Editing a minibinder against a C40 family peptidase

The target is a C40 family peptidase from a Saprospiraceae bacterium, possibly just one domain of it: MSGKNIYIMLIAVGLFLTSCSAPKKTAYHKPGNKSNTYKKPTPNSTPKNYERSEVGSRNADGYLKADGITDNKKLSSVVNEWLGVPHRMGGKDKSGIDCSGFTSVVLRSVYHKEIVGSSADMANKAKEINKSQLHEGDLVFFKIGSTRVSHVGVYLSNGYFAHATLKKGVLISSLSEPYYEKYYSGSGRIM

The starting binder has 65 residues: MSDEEEDELLYKLEEKIQDIEDKIRQEIKKNGGNFTEEDKKKIEEMLQEMREIYEKIIKIASKSQ

The two are predicted to dock like this:
Amino acid sequence: MSGKNIYIMLIAVGLFLTSCSAPKKTAYHKPGNKSNTYKKPTPNSTPKNYERSEVGSRNADGYLKADGITDNKKLSSVVNEWLGVPHRMGGKDKSGIDCSGFTSVVLRSVYHKEIVGSSADMANKAKEINKSQLHEGDLVFFKIGSTRVSHVGVYLSNGYFAHATLKKGVLISSLSEPYYEKYYSGSGRIM
Amino acid sequence: MSDEEEDELLYKLEEKIQDIEDKIRQEIKKNGGNFTEEDKKKIEEMLQEMREIYEKIIKIASKSQ
Repeated sequence: MSGKNIYIMLIAVGLFLTSCSAPKKTAYHKPGNKSNTYKKPTPNSTPKNYERSEVGSRNADGYLKADGITDNKKLSSVVNEWLGVPHRMGGKDKSGIDCSGFTSVVLRSVYHKEIVGSSADMANKAKEINKSQLHEGDLVFFKIGSTRVSHVGVYLSNGYFAHATLKKGVLISSLSEPYYEKYYSGSGRIM
Repeated sequence: MSDEEEDELLYKLEEKIQDIEDKIRQEIKKNGGNFTEEDKKKIEEMLQEMREIYEKIIKIASKSQ
């Protein structure tokens, strides 16, 4: 098989992977309002997240908006534009995006910084910082199901970060949630 | 399976896909684009493995919604 044929096969696999998530409706039944539980008081949502959702900054689909979290209008505009976009491995557009792809979009669009590669690659390239030193636009890293970094998000403010999640797409979460506390593995700054 | 265990599995499966993609890229780079029939068969088997893993990811992700 020539290199051209291998390239065609790799493109076909990529297209197959990228198209499968959209037809399955992984946002199931009511993708925006029901899949976003930041307003609902549940034991797993933590009382702090419930309190913060009372600031009334949610879009029509119920996703927490960045406007009351960050004063940077460009950052909030970019994050809000992507809310609810479904996850797709290797995805880079509004039909689907993954965690490192979303991070790249934010850093390029808001901070004019180019970073590419996996979440693990980003963790290796970033200047390591302590969680207490996080500023807007810094990266937060997680080891979920792996001994190496497998997830990344963009820090906003007050423990909130934006990321592309496997099941709910792009949304804003808190580092104080027990799930993200458990898997947190570091923070980084792209210089 | 709990939601947390499911997430860990999904991330692990994505990591396997990434590792297979890296192996395919190494195989292409090693051969310089001149593939034997054995080389093509090896790559096709790796692509099929990736497809099977992706199908598993989709099933898991769609059930949890």

All structures and binding effects here are computed, and none has been measured.

The binder is two helices joined by a loop. Its first helix lays acidic side chains against target R148, K167 and K182, and sets binder Y11 among target I144, S150, H151 and L166. The loop and second helix follow the target's largely hydrophobic N-terminal segment. Each round edits the incumbent, the best design so far, and is compared with it.

Round 1 makes the edit E15->Y in the first helix, where the glutamate forms a salt bridge with target R148 and a hydrogen bond with S146. Predicted binding is sharply reduced, and no reliable bound arrangement emerges. The lost charge may matter, or the rigid ring may fit poorly beside the target loop; this round cannot separate the two.

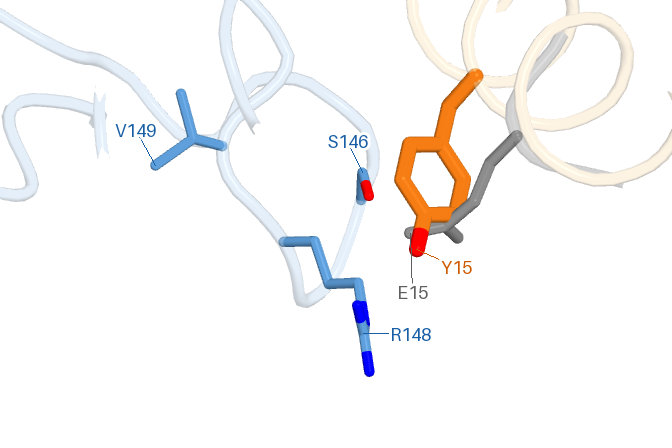
E15->Y near target S146, R148 and V149, with the old side chain gray, the new one orange and target residues blue. The close-ups each come from a single predicted structure, whose polar contacts are dashed; the description keeps to bonds found in a majority of the models.

Round 2 combines E4->D, E15->Y, I17->V and L47->I. Binder E4 pairs with target K182 and hydrogen-bonds to Y183, binder E15 pairs with target R148, and binder I17 and L47 touch target M89 and V13 respectively. Predicted affinity is far lower, again without a dependable complex. E15->Y does this alone, so little can be learned about its companions.

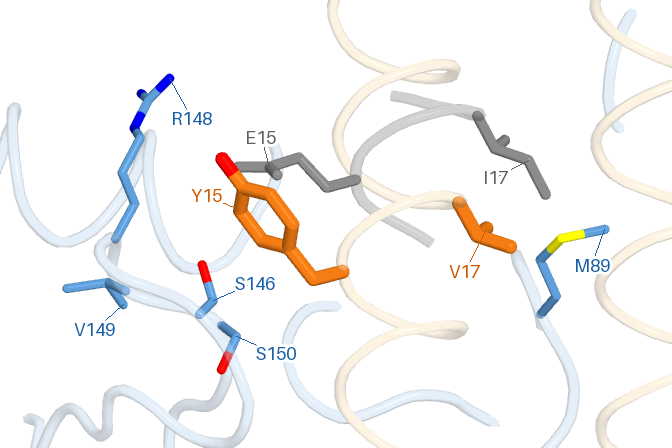
E15->Y and I17->V with target M89, S146, R148, V149 and S150.

Round 3 tries D7->Y, K12->I, Q18->F and F35->G. Binder D7 links target K167 and Y179, binder K12 grazes target G145, binder Q18 meets target M89, and the loop's F35 covers target M1 and I6. The design is predicted to bind much more weakly and cannot be placed with confidence. Removing both a salt bridge and a hydrophobic ring could explain this, though no edit is isolated.

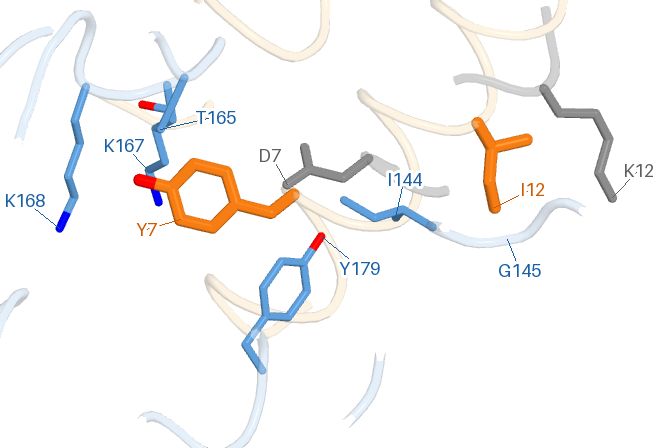
D7->Y and K12->I with target I144, G145, K167 and Y179.

Round 4 brings D19->Y, G33->A, E55->Q and I58->L. Binder D19 pairs with target R148, binder G33 brushes the target's N-terminus, binder E55 has no lasting partner, and binder I58 touches target S21. Predicted affinity decreases steeply, leaving the placement uncertain. Losing the acid beside target R148 is one possible cause among several. The starting design remains the incumbent.

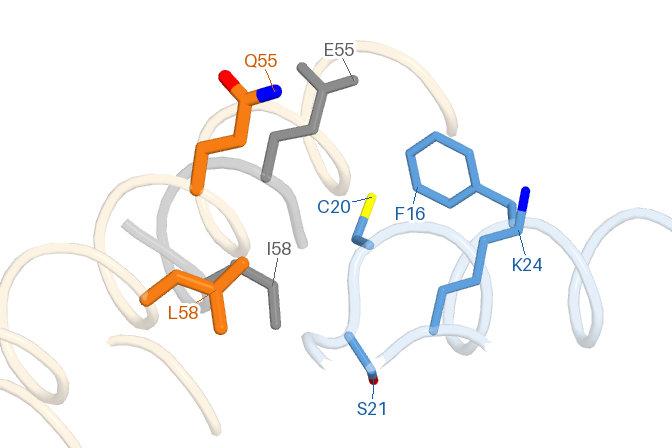
I58->L and E55->Q with target F16, C20, S21 and K24.

Round 5 is Y11->H. The tyrosine nestles among target I144, S150 and L166 and hydrogen-bonds to H151. Predicted binding is essentially unchanged, and the edit is set aside. Histidine keeps target I144, H151 and L166 but gives up S150 and the hydrogen bond. Binder D3 gains a salt bridge to target K167 while binder E4 loses its own to K182. A smaller ring seems sufficient here.

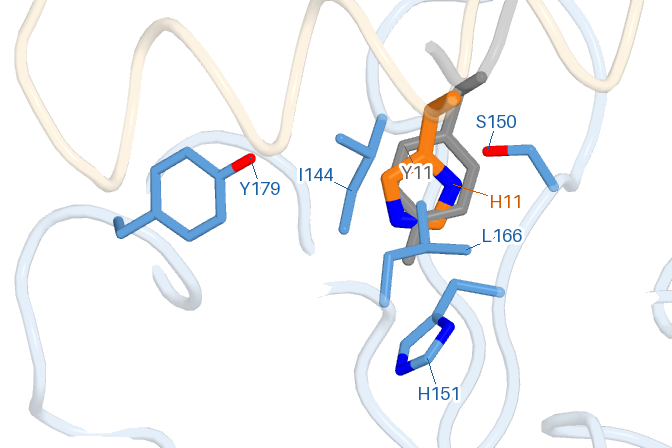
Y11->H among target I144, S150, H151, L166 and Y179.

Round 6 tests E15->P, replacing the partner of target S146 and R148. Predicted binding is greatly reduced, with no trustworthy complex to inspect. Proline lacks the backbone hydrogen that a helix needs, so it probably distorts the first helix in the middle of its binding face.

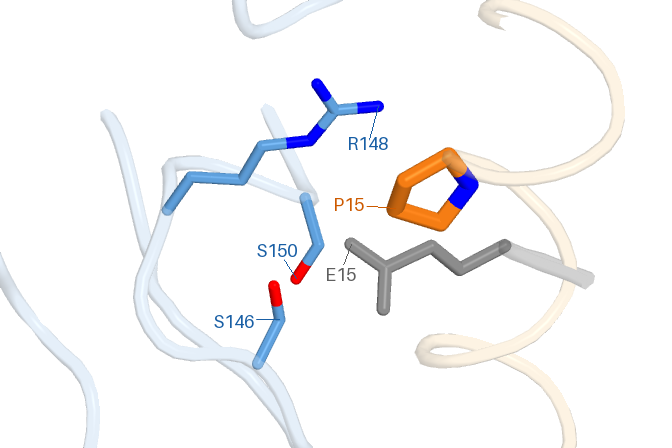
E15->P beside target S146, R148 and S150.

Round 7 makes A61->Y near the end of the second helix, where alanine has no persistent contact with the target. Predicted affinity is higher, and this design becomes the incumbent. The tyrosine reaches target A22 and hydrogen-bonds to the backbone of L166, while binder E14 gains a hydrogen bond to target H87. The longer side chain likely spans a gap that alanine leaves open.

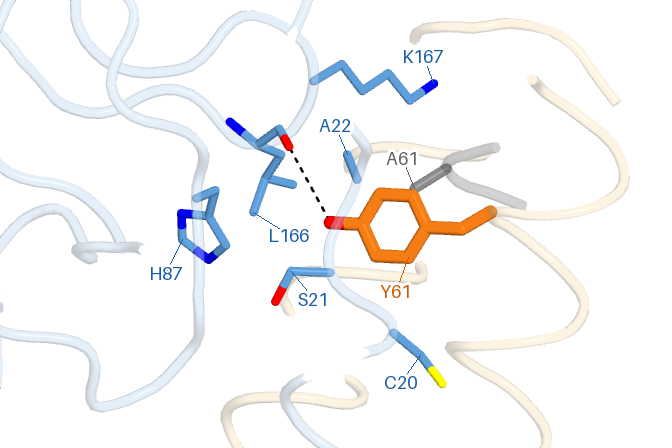
A61->Y with target C20, S21, A22, H87, L166 and K167.

Round 8 combines E8->V, E15->M, K23->A and E49->K. Binder E8 touches target G145 and hydrogen-bonds to Y183, binder E15 still pairs with target R148, and binder K23 and E49 have no regular partners. Predicted binding is improved, and all four edits carry forward. Valine keeps contact with target Y183, methionine lies along S146, R148 and S150, and the other two stay out of contact. Credit cannot be divided, but position 15 evidently can do without its charge. A flexible, helix-friendly chain may fit where tyrosine and proline do not.

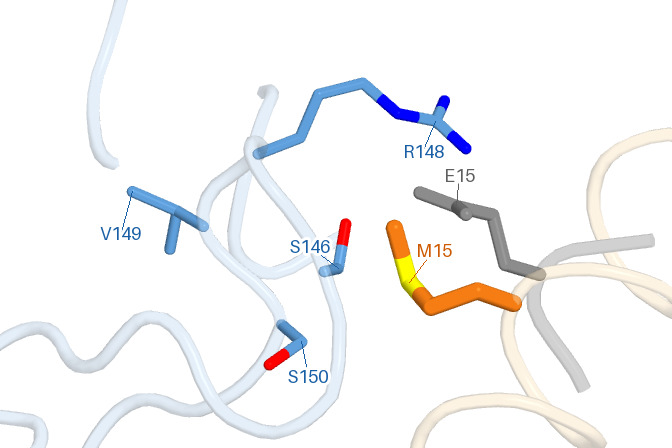
E15->M with target S146, R148, V149 and S150.

Round 9 repeats Y11->H on the new incumbent, where tyrosine has the same neighbours and its hydrogen bond to target H151. Predicted affinity stays level, and tyrosine is retained. Histidine again touches target I144, H151 and L166, supporting the idea that ring contact matters more here than the hydrogen bond.

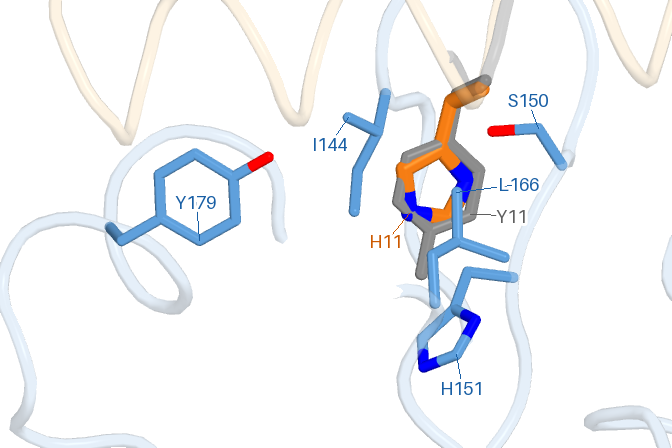
Y11->H with target I144, S150, H151, L166 and Y179.

Round 10 tries Y61->F, removing the hydroxyl from a residue that hydrogen-bonds to the backbone of target L166. The design is predicted to bind about as tightly and is not adopted. The binder repositions, and phenylalanine meets target A27, Y28, H29 and K167. These new contacts may offset the lost bond.

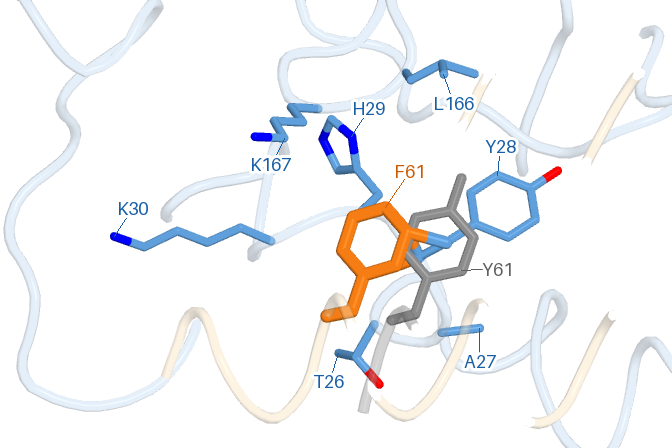
Y61->F with target A27, Y28, H29, L166 and K167.

Round 11 makes D3->E, I17->V, Q18->M and Y54->M. Binder D3 skims target K167, binder I17 rests on target M89, binder Q18 lightly meets target M89 and S118, and binder Y54 touches target L17. Predicted binding is about the same, so the incumbent stands. Valine and the methionine at 18 both contact target M89, position 54 moves to target C20, and position 3 stays marginal. Largely like-for-like contacts probably explain the tie.

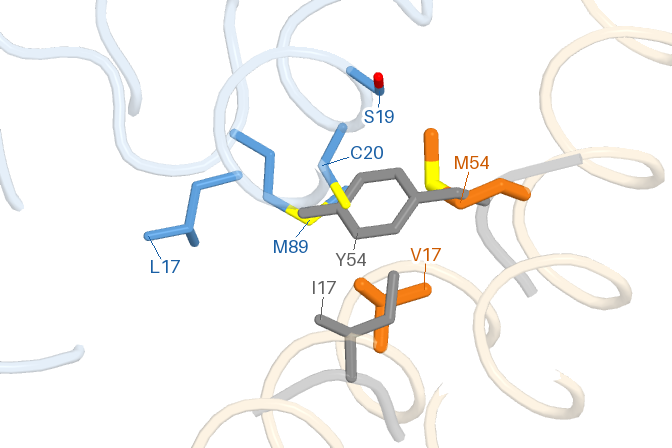
Y54->M and I17->V with target L17, S19, C20 and M89.

Round 12 tests E6->Q, E14->F, M50->I and I58->R. Binder E6 pairs with target K167, binder E14 touches target M89, binder M50 grazes target V13, and binder I58 meets target C20. Predicted affinity hardly moves, and none is kept. In an altered placement, glutamine hydrogen-bonds to target K167, phenylalanine covers H87, M89 and L166, and binder positions 50 and 58 disengage. Gains and losses may cancel.

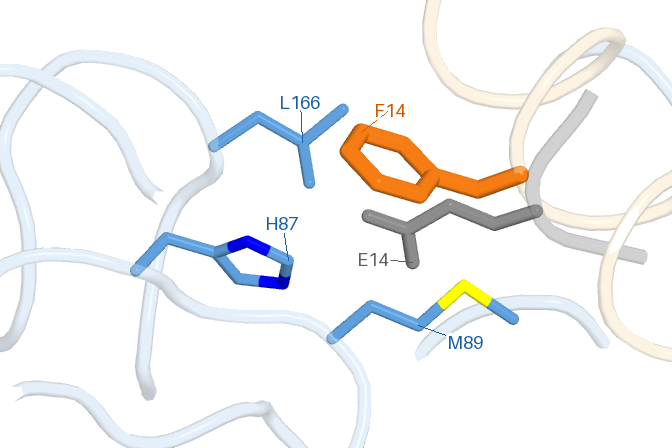
E14->F against target H87, M89 and L166.

Round 13 is G33->D at the end of the first helix, where glycine only brushes target G3. Predicted binding is unchanged and glycine stays. Aspartate makes equally faint contact with target S2, suggesting a position at the rim of the interface.

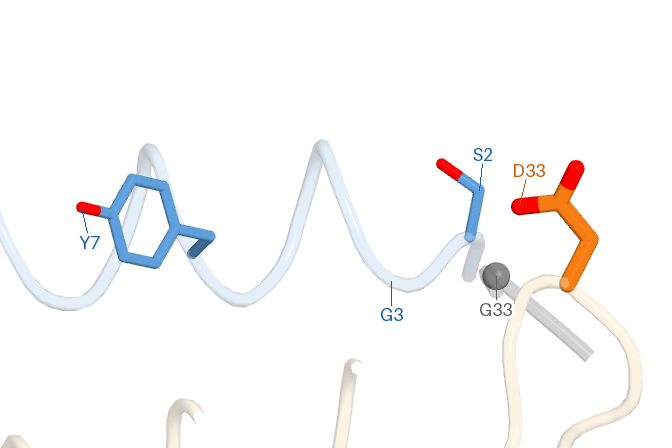
G33->D near target S2, G3 and Y7.

Round 14 makes F35->Y in the loop, where phenylalanine lies against target G3 and I6. Predicted affinity increases, giving a new incumbent. Tyrosine keeps the same partners, but the binder settles differently. Binder D7 regains a salt bridge to target K167, binder M46 reaches target L10, and binder E55 hydrogen-bonds to target H87, while some other contacts lapse. The hydroxyl has no evident partner, so the benefit may come from the rearrangement.

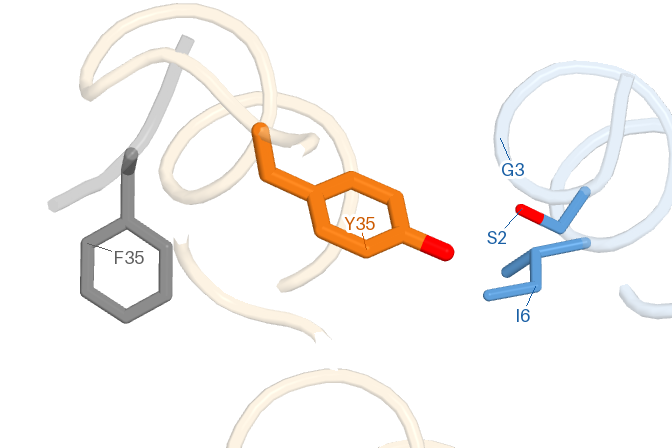
F35->Y with target S2, G3 and I6, the old binder superimposed on the new pose.

Round 15 tests E6->Q alone, neutralizing a salt bridge to target K167. The design is predicted to bind more weakly. Glutamine still hydrogen-bonds to the lysine, but the binder moves and its D7 loses target Y179. The charge seems useful in this arrangement; in round 12, the accompanying edits or the different incumbent may have hidden its loss.

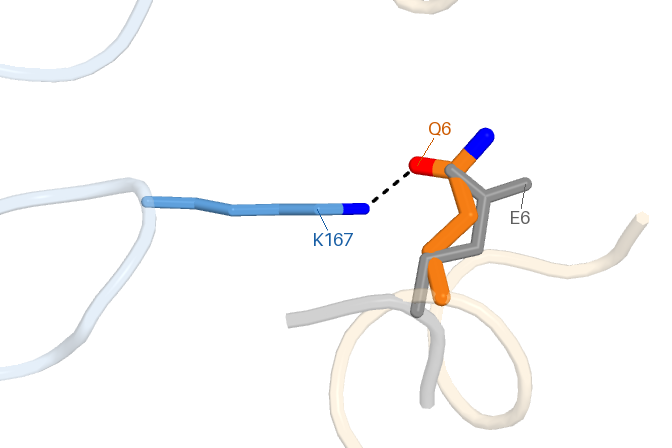
E6->Q beside target K167, with the old binder overlaid on the new pose.

Round 16 tries R51->M in the second helix, where arginine leans on target M89. Predicted affinity is lower. Methionine meets target F16 instead, and the displaced binder loses the links from its D7 to target K167 and its E55 to target H87. Arginine may help hold this helix against the target's H87 to M89 loop.

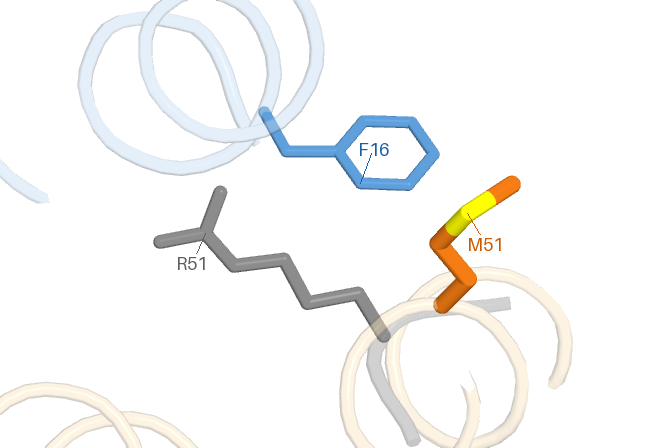
R51->M with target F16, the old binder aligned to the new pose.

Round 17 makes E55->L. The glutamate now touches target R88 and hydrogen-bonds to H87 and the backbone of M89. Predicted binding is reduced. Leucine finds no stable partner, and as the binder shifts, its Y54 leaves target M89 and its I58 leaves target L166. A side chain unable to hydrogen-bond probably cannot secure this polar spot.

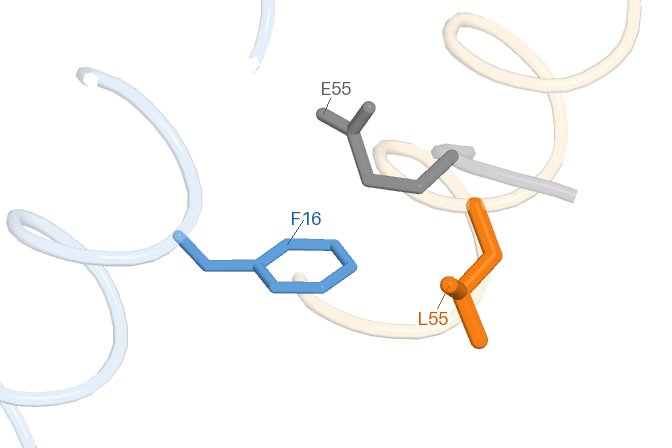
E55->L with target F16, the old binder superimposed on the new pose.

Round 18 combines L13->Y, I43->M, R51->D and E55->D. Binder L13 has no consistent contact, binder I43 touches target I6 and Y7, and binder R51 and E55 engage the target's H87 to M89 loop. Predicted affinity decreases. The binder relocates, positions 13 and 43 have no firm partners, and both aspartates face target K25, with binder D55 forming a salt bridge. The shorter chains may fail to reach the original loop, although no edit is isolated.

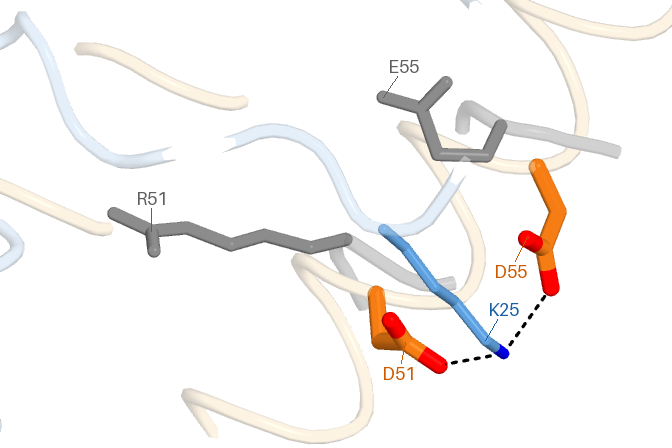
E55->D and R51->D near target K25, with the old binder overlaid on the new pose.

The best design overall comes from round 14 and carries E8->V, E15->M, K23->A, F35->Y, E49->K and A61->Y. It is predicted to bind far more tightly than the start, with a confidently modelled interface.

Its sequence is: MSDEEEDVLLYKLEMKIQDIEDAIRQEIKKNGGNYTEEDKKKIEEMLQKMREIYEKIIKIYSKSQ

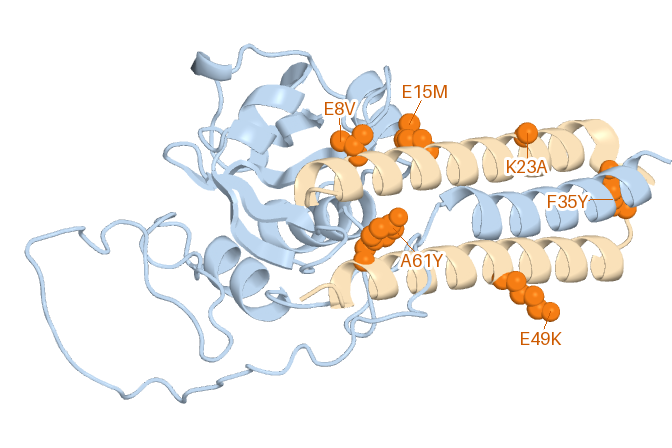
The final complex, with the target pale blue, the binder pale orange and side chains that differ from the start as orange spheres.

Against this target, the predictions favor an acidic first helix, with binder D3, E6 and D7 around target K167, binder E4 at target K182 and binder D19 at target R148. Of these, only E6 is tested alone, and glutamate is preferred over glutamine. Position 11 suits a ring, tyrosine or histidine, against target I144, H151 and L166. Position 15 accepts glutamate or methionine, while tyrosine and proline should be avoided.

The target's N-terminal helix takes hydrophobic side chains from binder I24, Y35, I43 and M46, with tyrosine favored over phenylalanine at 35. The target's H87 to M89 loop is best served by the long, polar R51 and E55 of the binder; hydrophobic replacements at either lower predicted affinity, as does a set of edits placing aspartate at both. An aromatic residue at 61 is favored over alanine when introduced, but it has no lasting contact in the final model, so its role there is uncertain.